Target, a bacterial HicA family toxin of a type II toxin-antitoxin system: MPRVTADMIIRALKKAGFVKVDQSGSHQKWYNYETEKQTIVPYHRGEIIRPKTFRRILEGAGLSVEDFDRFRGKKK

Starting binder, an antibody Fv: VH: QVQLVQSGAEVKKPGASVKVSCKASGYTFTDYSIHWVRQAPGQGLEWMGYISVPLGEIKYNEKFKGKATMTSDTSASTAYMELSSLRSDDTAVYYCARFEYPVPSLLYWGQGTTVTVSS VL: DIVMTQSPSTLSASVGDRVTITCKASQSIKTYLAWYQQKPGKAPKLLISDKGSLISGVPSRFSGSGSGTEFTLTISSLQPDDFATYFCQQHYRASFTFGQGTKLEIK

Modelled complex:
């Protein structure tokens, strides 16, 4: 797994049609109005997201690791 | 300048099929969903469904499952909607529209494609 | 499906009048409602999005209000360009249903 920050995840979520709809402290709630999926991103600038947390975020968003790689600007 | 340009009018007999195209320009096609909306003569607007180009997901209004098939061709920046087993009550104008975010709405619309089904 | 019911179906009014069109949802859609204007032979044009937000380039005489199940579109002083059919659409849950429309005619 590559080292993944919250900003990399947010870029991928935006490309997948998610928008931030709420925030409580460092926790941002991201929602897709079409798919009705939601996920929580713990935001600390520059901090590496732990692998288990990364998988949980993607699962909540309905994204695969392949989707994440495509959306963050790796390979079109 | 986002633009959606649809294919031309079609006249079909009952039982035939038709495939309407919606060619996108002025934005990254793979970043947005395309919604389809129909309007029968003298009637209101009816949401048919969407194809999420970013996710490859499709959602149909239950009324149109089995009638409509939505696809896309990312290399051509084009969305398609095929209507099968056409009936006279499928006569309508069919619109494509881009779904906007962060504020959900349909801002950019195609010009519409008139499909006429007559015996 | 969430049913959107507009009233009135037809409205006759004169230039300069203030008019109000109502859209009622069969269940709460919170604030997730859009208003469209449509002229004959043309695609719908978005006027108002979520929380009554006015779309760029739309005249300020248009305003939207409401939340939950009841929403209104108000035109404060009708202009000749405003005679058209108006539709609401909810985008809270798919299917993203429209109201049946309100035709605004010149008196």

Binder residues carry the prefix H: (heavy chain) or L: (light chain), target residues carry none, and numbering is sequential along each chain. Every structure and effect described here was computed, not measured.

The starting site centred on a target loop bearing Tyr33 and Glu34. Glu34 formed hydrogen bonds with H:Ser33, H:His35 and, through its backbone, H:Tyr50, and lay against H:Tyr50, H:Phe99 and L:Phe96. Target Tyr33 met H:Phe99, H:Pro104 and L:Tyr32, the last also through a hydrogen bond. Around this loop, CDR-H2 reached the helical residues Arg70 and Phe71, CDR-H3 covered Gly17 and Val19, the L:Ala94 backbone bonded to Glu36, and H:Asp31 formed a salt bridge with Lys15. Each variant was made from, and compared with, the best design so far, termed the incumbent.

The model suggested that H:p.Leu55Phe left affinity for the target far lower than before. This CDR-H2 leucine had rested against Phe71, and the variant could not be placed reliably on the target. Phenylalanine is also hydrophobic, so its larger, rigid ring may simply have fitted the space poorly.

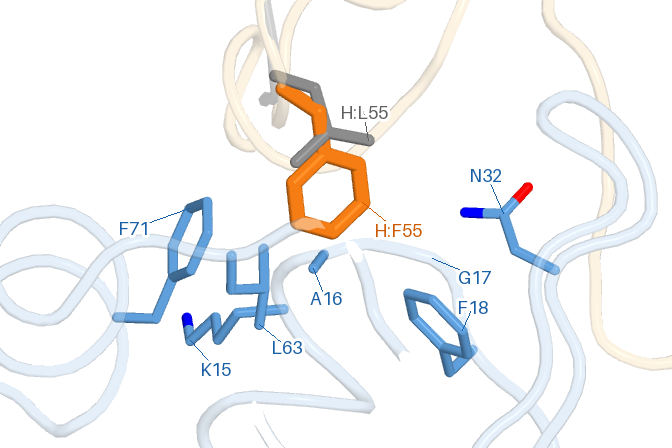
H:p.Leu55Phe overlaid on the incumbent's pose near Ala16, Leu63 and Phe71, with the old side chain gray, the new one orange and target residues blue. Dashes in these pictures mark polar contacts in a single prediction; the description keeps to bonds found in a majority of the models.

With H:p.Tyr101Glu, the binder was predicted to hold the target far less tightly. The CDR-H3 tyrosine had lain over Gly17, whose lack of a side chain lets a ring approach the backbone. No dependable pose emerged for glutamate, which would offer less flat surface and a charge that is costly to withdraw from water.

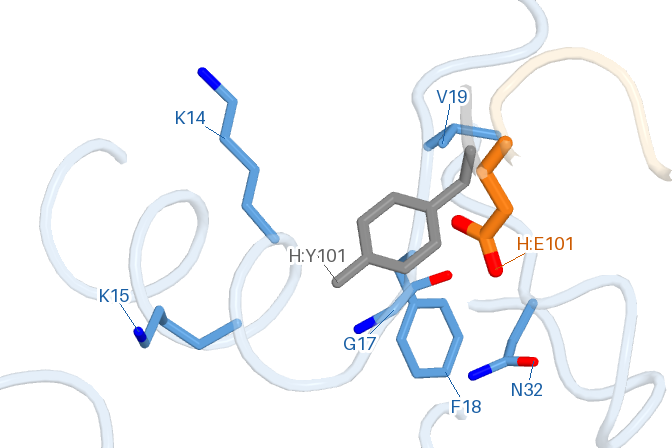
H:p.Tyr101Glu with target Lys15, Gly17 and Val19.

Upon H:p.Phe99Tyr + H:p.Tyr101Ala, the complex was expected to form less readily. The two CDR-H3 rings had covered Tyr33 and Glu34, and Gly17, respectively, but the variant's contacts were uncertain. Either an added hydroxyl beside Glu34 or the loss of the ring over Gly17 could have been responsible.

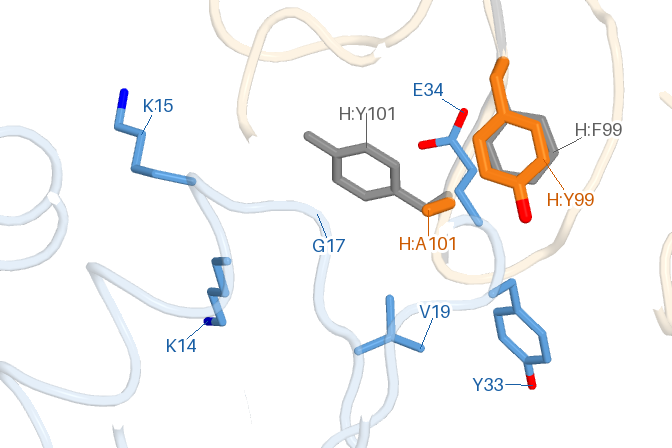
H:p.Phe99Tyr + H:p.Tyr101Ala overlaid on the incumbent's pose near target Gly17, Tyr33 and Glu34.

As a result of H:p.Tyr50Asn + H:p.Phe99Tyr, predicted affinity fell. H:Tyr50 of CDR-H2 had both flanked Glu34 and bonded to its backbone, a double role for which asparagine is probably too short. The pose was unresolved, however, and the change at H:99 may have contributed. The starting design remained the incumbent.

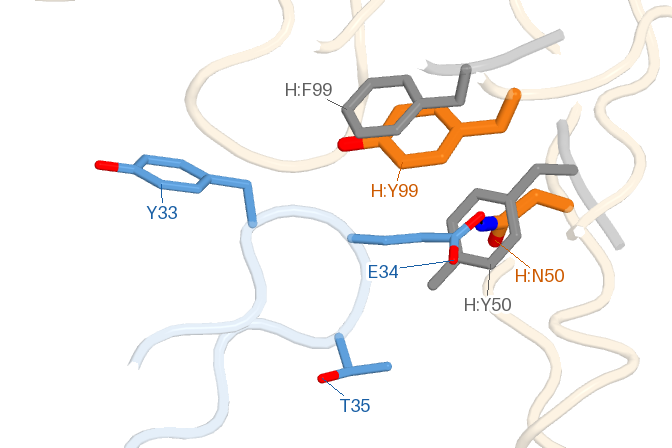
H:p.Tyr50Asn + H:p.Phe99Tyr with target Tyr33, Glu34 and Thr35.

The model indicated that L:p.His91Tyr left affinity higher than before, and the change was carried forward. Both residues at this CDR-L3 position only grazed target Tyr33, so their contacts did not explain the gain. The larger ring may have supported the neighbouring binder loops.

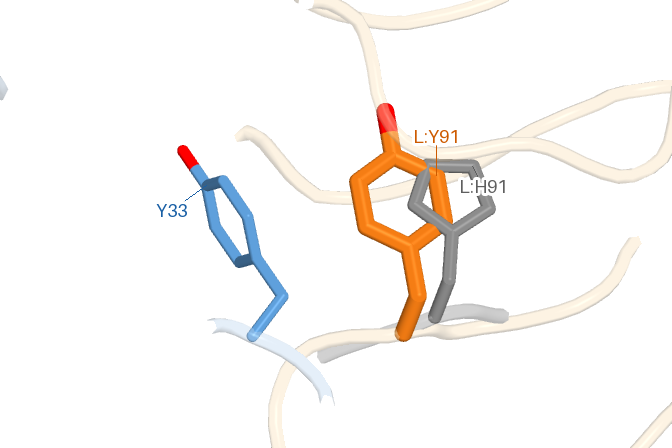
L:p.His91Tyr beside target Tyr33.

With H:p.Phe99Leu + H:p.Tyr101Ser, the modelled binder appeared to bind less tightly. Leucine kept the contact with Glu34 but not with Tyr33, and serine made no lasting contact in place of the one with Gly17. Elsewhere, H:Leu55 lost a contact with Ala16, while L:Tyr32 made a hydrogen bond to Tyr33 that the incumbent lacked. That bond apparently did not offset the reduced packing.

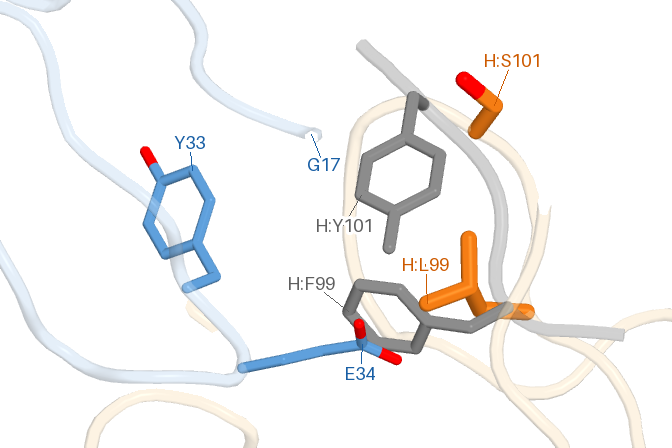
H:p.Phe99Leu + H:p.Tyr101Ser with target Gly17, Tyr33 and Glu34.

Upon H:p.His35Lys + L:p.Tyr91Glu, the complex was predicted to form far less readily, and no reliable pose was obtained. H:His35 of CDR-H1 had hydrogen-bonded to Glu34. Lysine complements that acid in charge but may not reproduce the geometry, while glutamate at L:91 replaced a ring near Tyr33 with a charge. The two effects could not be separated.

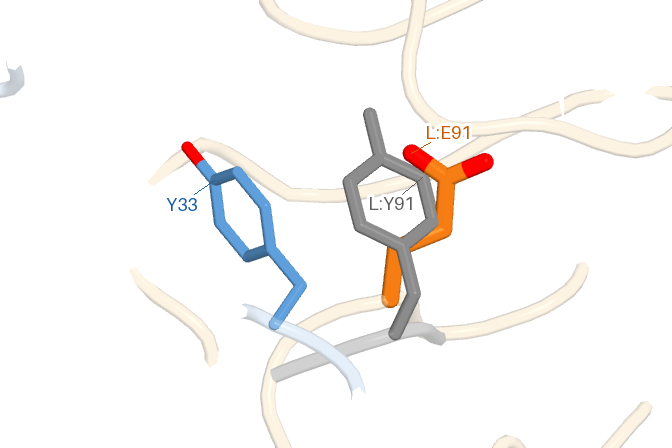
L:p.Tyr91Glu overlaid on the incumbent's pose beside target Tyr33.

As a result of L:p.Arg93Thr + L:p.Ala94Gly, computed affinity was essentially neither gained nor lost, and the pair was not kept. In CDR-L3, threonine brushed Glu36 as arginine had, and glycine preserved the backbone hydrogen bond to Glu36, which needs no side chain. H:Tyr101 gained a contact with Val19, without net benefit.

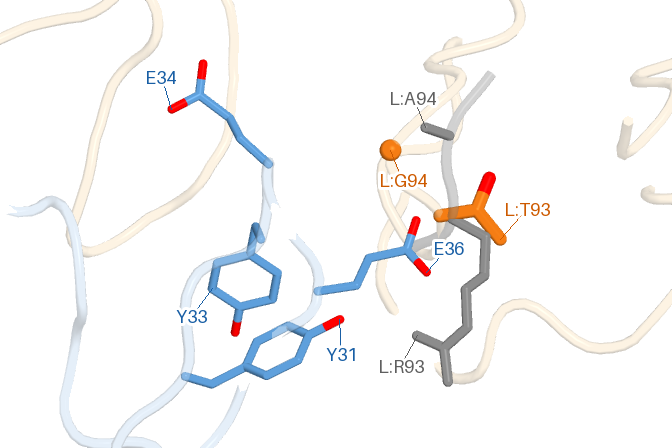
L:p.Arg93Thr + L:p.Ala94Gly with target Tyr31, Glu34 and Glu36.

The model suggested that L:p.Tyr91Phe left affinity about where it was. Phenylalanine made the same marginal contact with Tyr33, implying that the advantage over histidine lay in the ring rather than the hydroxyl. The incumbent retained tyrosine.

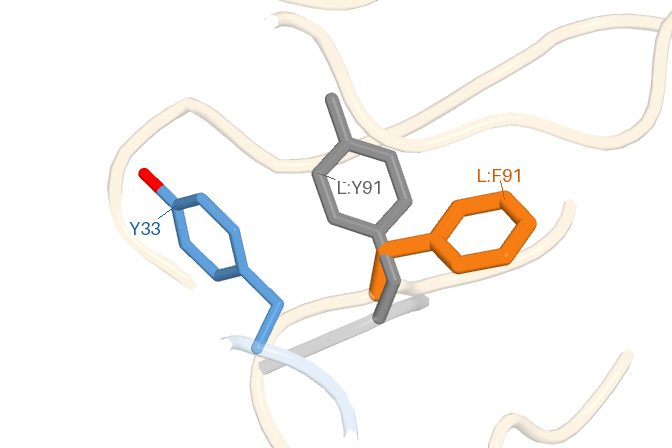
L:p.Tyr91Phe beside target Tyr33.

With H:p.Ser33Tyr, the binder was predicted to bind far less tightly. The small CDR-H1 serine had hydrogen-bonded to Glu34 amid several other binder side chains. The variant had no trustworthy pose, but a tyrosine would plausibly crowd this pocket and carry its hydroxyl beyond the bonding position.

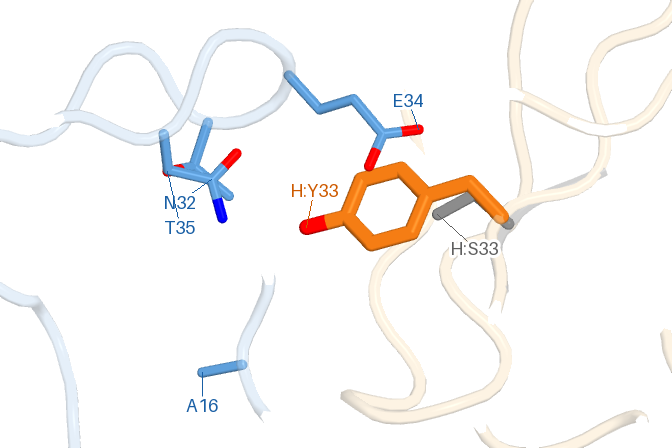
H:p.Ser33Tyr overlaid on the incumbent's pose near target Asn32, Glu34 and Thr35.

Upon H:p.Tyr101Asp, the complex was expected to form far less readily, and its arrangement was uncertain. As with glutamate, an acid had replaced the ring over Gly17. Both acids fared worse than the variants containing alanine or serine here, suggesting a penalty for negative charge beyond the loss of the ring, although those variants also differed at H:99.

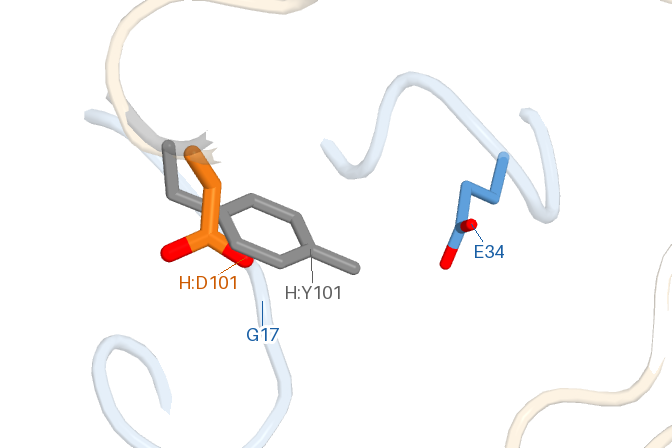
H:p.Tyr101Asp with target Gly17 and Glu34.

As a result of H:p.Gly56Arg, predicted affinity was gained, and the variant became the incumbent. The CDR-H2 glycine had made no stable target contact, whereas arginine lay against Arg70. This brought two positive charges close together, but arginines can stack through their flat guanidinium groups, and the added packing may have outweighed the repulsion.

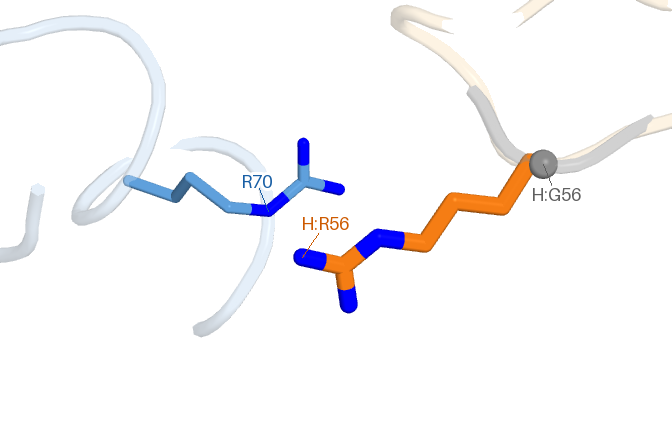
H:p.Gly56Arg beside target Arg70.

The model indicated that H:p.Tyr50His + L:p.Tyr91Val left affinity lower than before. Histidine still lay against Glu34 but did not bond to its backbone, and valine remained at the edge of Tyr33. The contact of H:Phe99 with Tyr33 and the bond from L:Ala94 to Glu36 also disappeared, although L:Tyr32 gained a hydrogen bond to Tyr33. Together, the smaller side chains may have loosened the grip on the central loop.

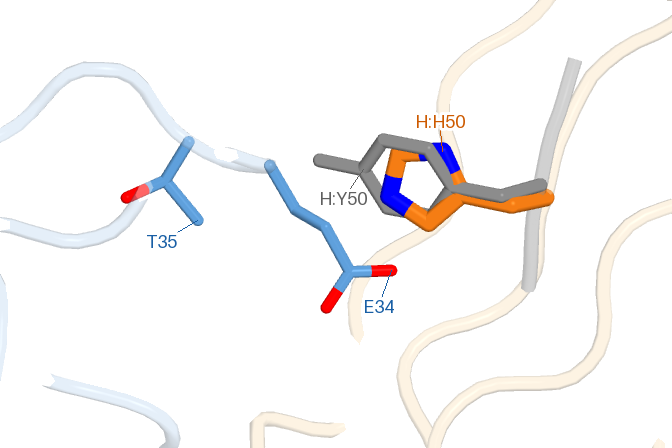
H:p.Tyr50His with target Glu34 and Thr35.

With H:p.Glu57Leu + L:p.Arg93Thr, the modelled binder appeared to bind far more tightly, and both changes were carried forward. In CDR-H2, leucine settled against Thr35, which glutamate had scarcely reached. Threonine largely gave up the contact that L:Arg93 made with Glu36 in the incumbent, while the adjacent L:Ala94 gained packing against Glu34 and Glu36. Leucine plausibly suited the methyl group of Thr35 and removed a negative charge near an acidic stretch. L:p.Arg93Thr had earlier been part of a neutral pair, but neither change was tested alone, so the gain belonged to the combination.

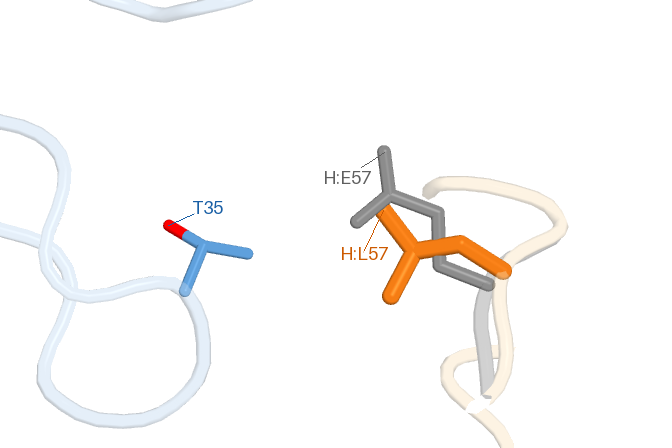
H:p.Glu57Leu beside target Thr35.

Upon H:p.Pro102Met + L:p.Tyr32Val, the complex was predicted to form far less readily. The CDR-H3 proline had sat against Val19, which methionine only skimmed. Valine in CDR-L1 still met Tyr33, now joined by L:Tyr91, but L:Ala94 and L:Phe96 both lost their packing against Glu34. Removing a rigid proline and a broad ring may have shifted how the loops were seated.

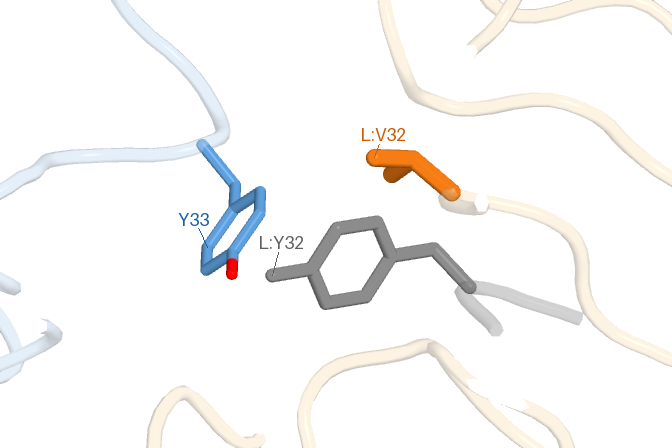
L:p.Tyr32Val beside target Tyr33.

As a result of H:p.Ser33Arg + H:p.Arg56Trp, much of the predicted affinity was lost, and the pose became unreliable. The changes replaced the serine bonded to Glu34 and the arginine lying against Arg70. Crowding at H:33, despite a favourable charge, would agree with the tyrosine result, but tryptophan could also have been at fault.

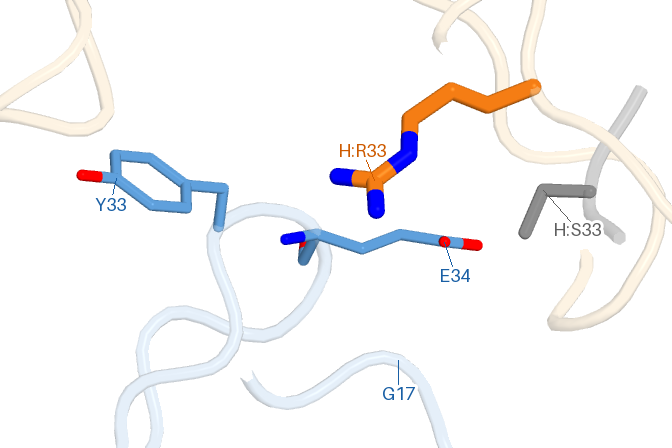
H:p.Ser33Arg with target Gly17, Tyr33 and Glu34.

The model suggested that H:p.Pro54Asp + L:p.Ala94Gln left affinity far lower than before. The CDR-H2 proline had contacted Phe71 and bonded through its backbone to Arg70, while the alanine had fitted against Glu34 and Glu36. New contacts could not be assigned with confidence. A charge beside Phe71, a less rigid loop or excess bulk at L:94 could each have contributed.

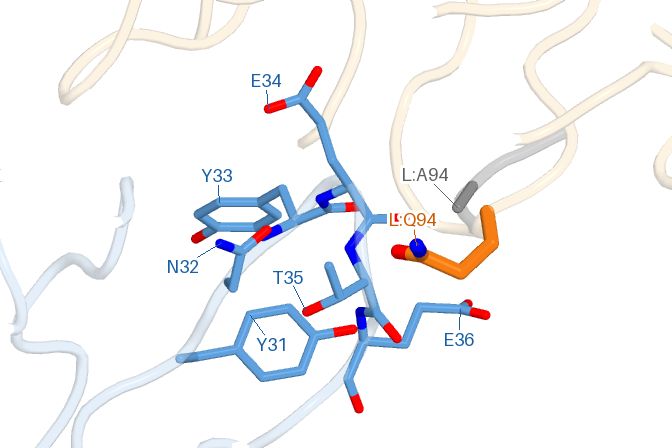
L:p.Ala94Gln overlaid on the incumbent's pose near target Tyr33, Glu34 and Glu36.

The best design overall carried H:p.Gly56Arg + H:p.Glu57Leu + L:p.His91Tyr + L:p.Arg93Thr. It had a confidently modelled interface and was predicted to bind far better than the starting design.

Its sequence was: VH: QVQLVQSGAEVKKPGASVKVSCKASGYTFTDYSIHWVRQAPGQGLEWMGYISVPLRLIKYNEKFKGKATMTSDTSASTAYMELSSLRSDDTAVYYCARFEYPVPSLLYWGQGTTVTVSS VL: DIVMTQSPSTLSASVGDRVTITCKASQSIKTYLAWYQQKPGKAPKLLISDKGSLISGVPSRFSGSGSGTEFTLTISSLQPDDFATYFCQQYYTASFTFGQGTKLEIK

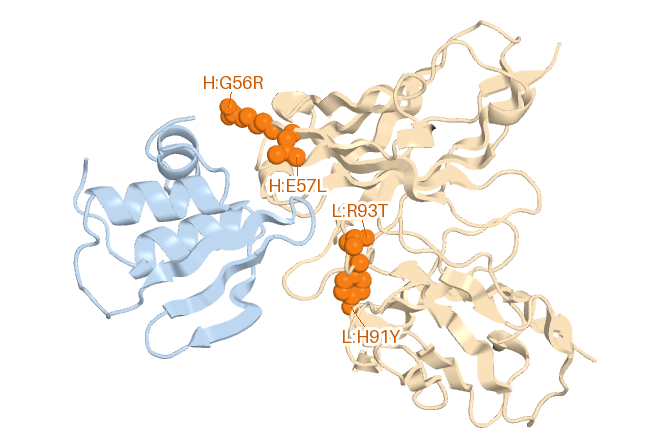
The whole final complex, with the target pale blue, the binder pale orange and side chains that differ from the start as orange spheres.

Taken together, the predictions favoured a binder that enclosed target Glu34 with compact hydrogen-bonding residues, H:Ser33 and H:His35, and with aromatic walls at H:50, H:99 and L:96. Around that pocket, the preferred designs kept tyrosine at H:101 over Gly17 and at L:32 against Tyr33, prolines at H:54 and H:102 against Phe71 and Val19, and leucine at H:55. A six-membered aromatic ring suited L:91, and a small residue at L:94 allowed the backbone bond to Glu36. Wider CDR-H2 contact was also favoured, with arginine at H:56 against Arg70 and leucine at H:57 against Thr35, the latter alongside threonine at L:93. The predictions argued against bulk at H:33, phenylalanine at H:55 and acids at H:101. On the weaker evidence of paired changes, they also argued against shrinking the interface aromatics, replacing the prolines, or exchanging the hydrogen-bond partners of Glu34 for long, positively charged side chains.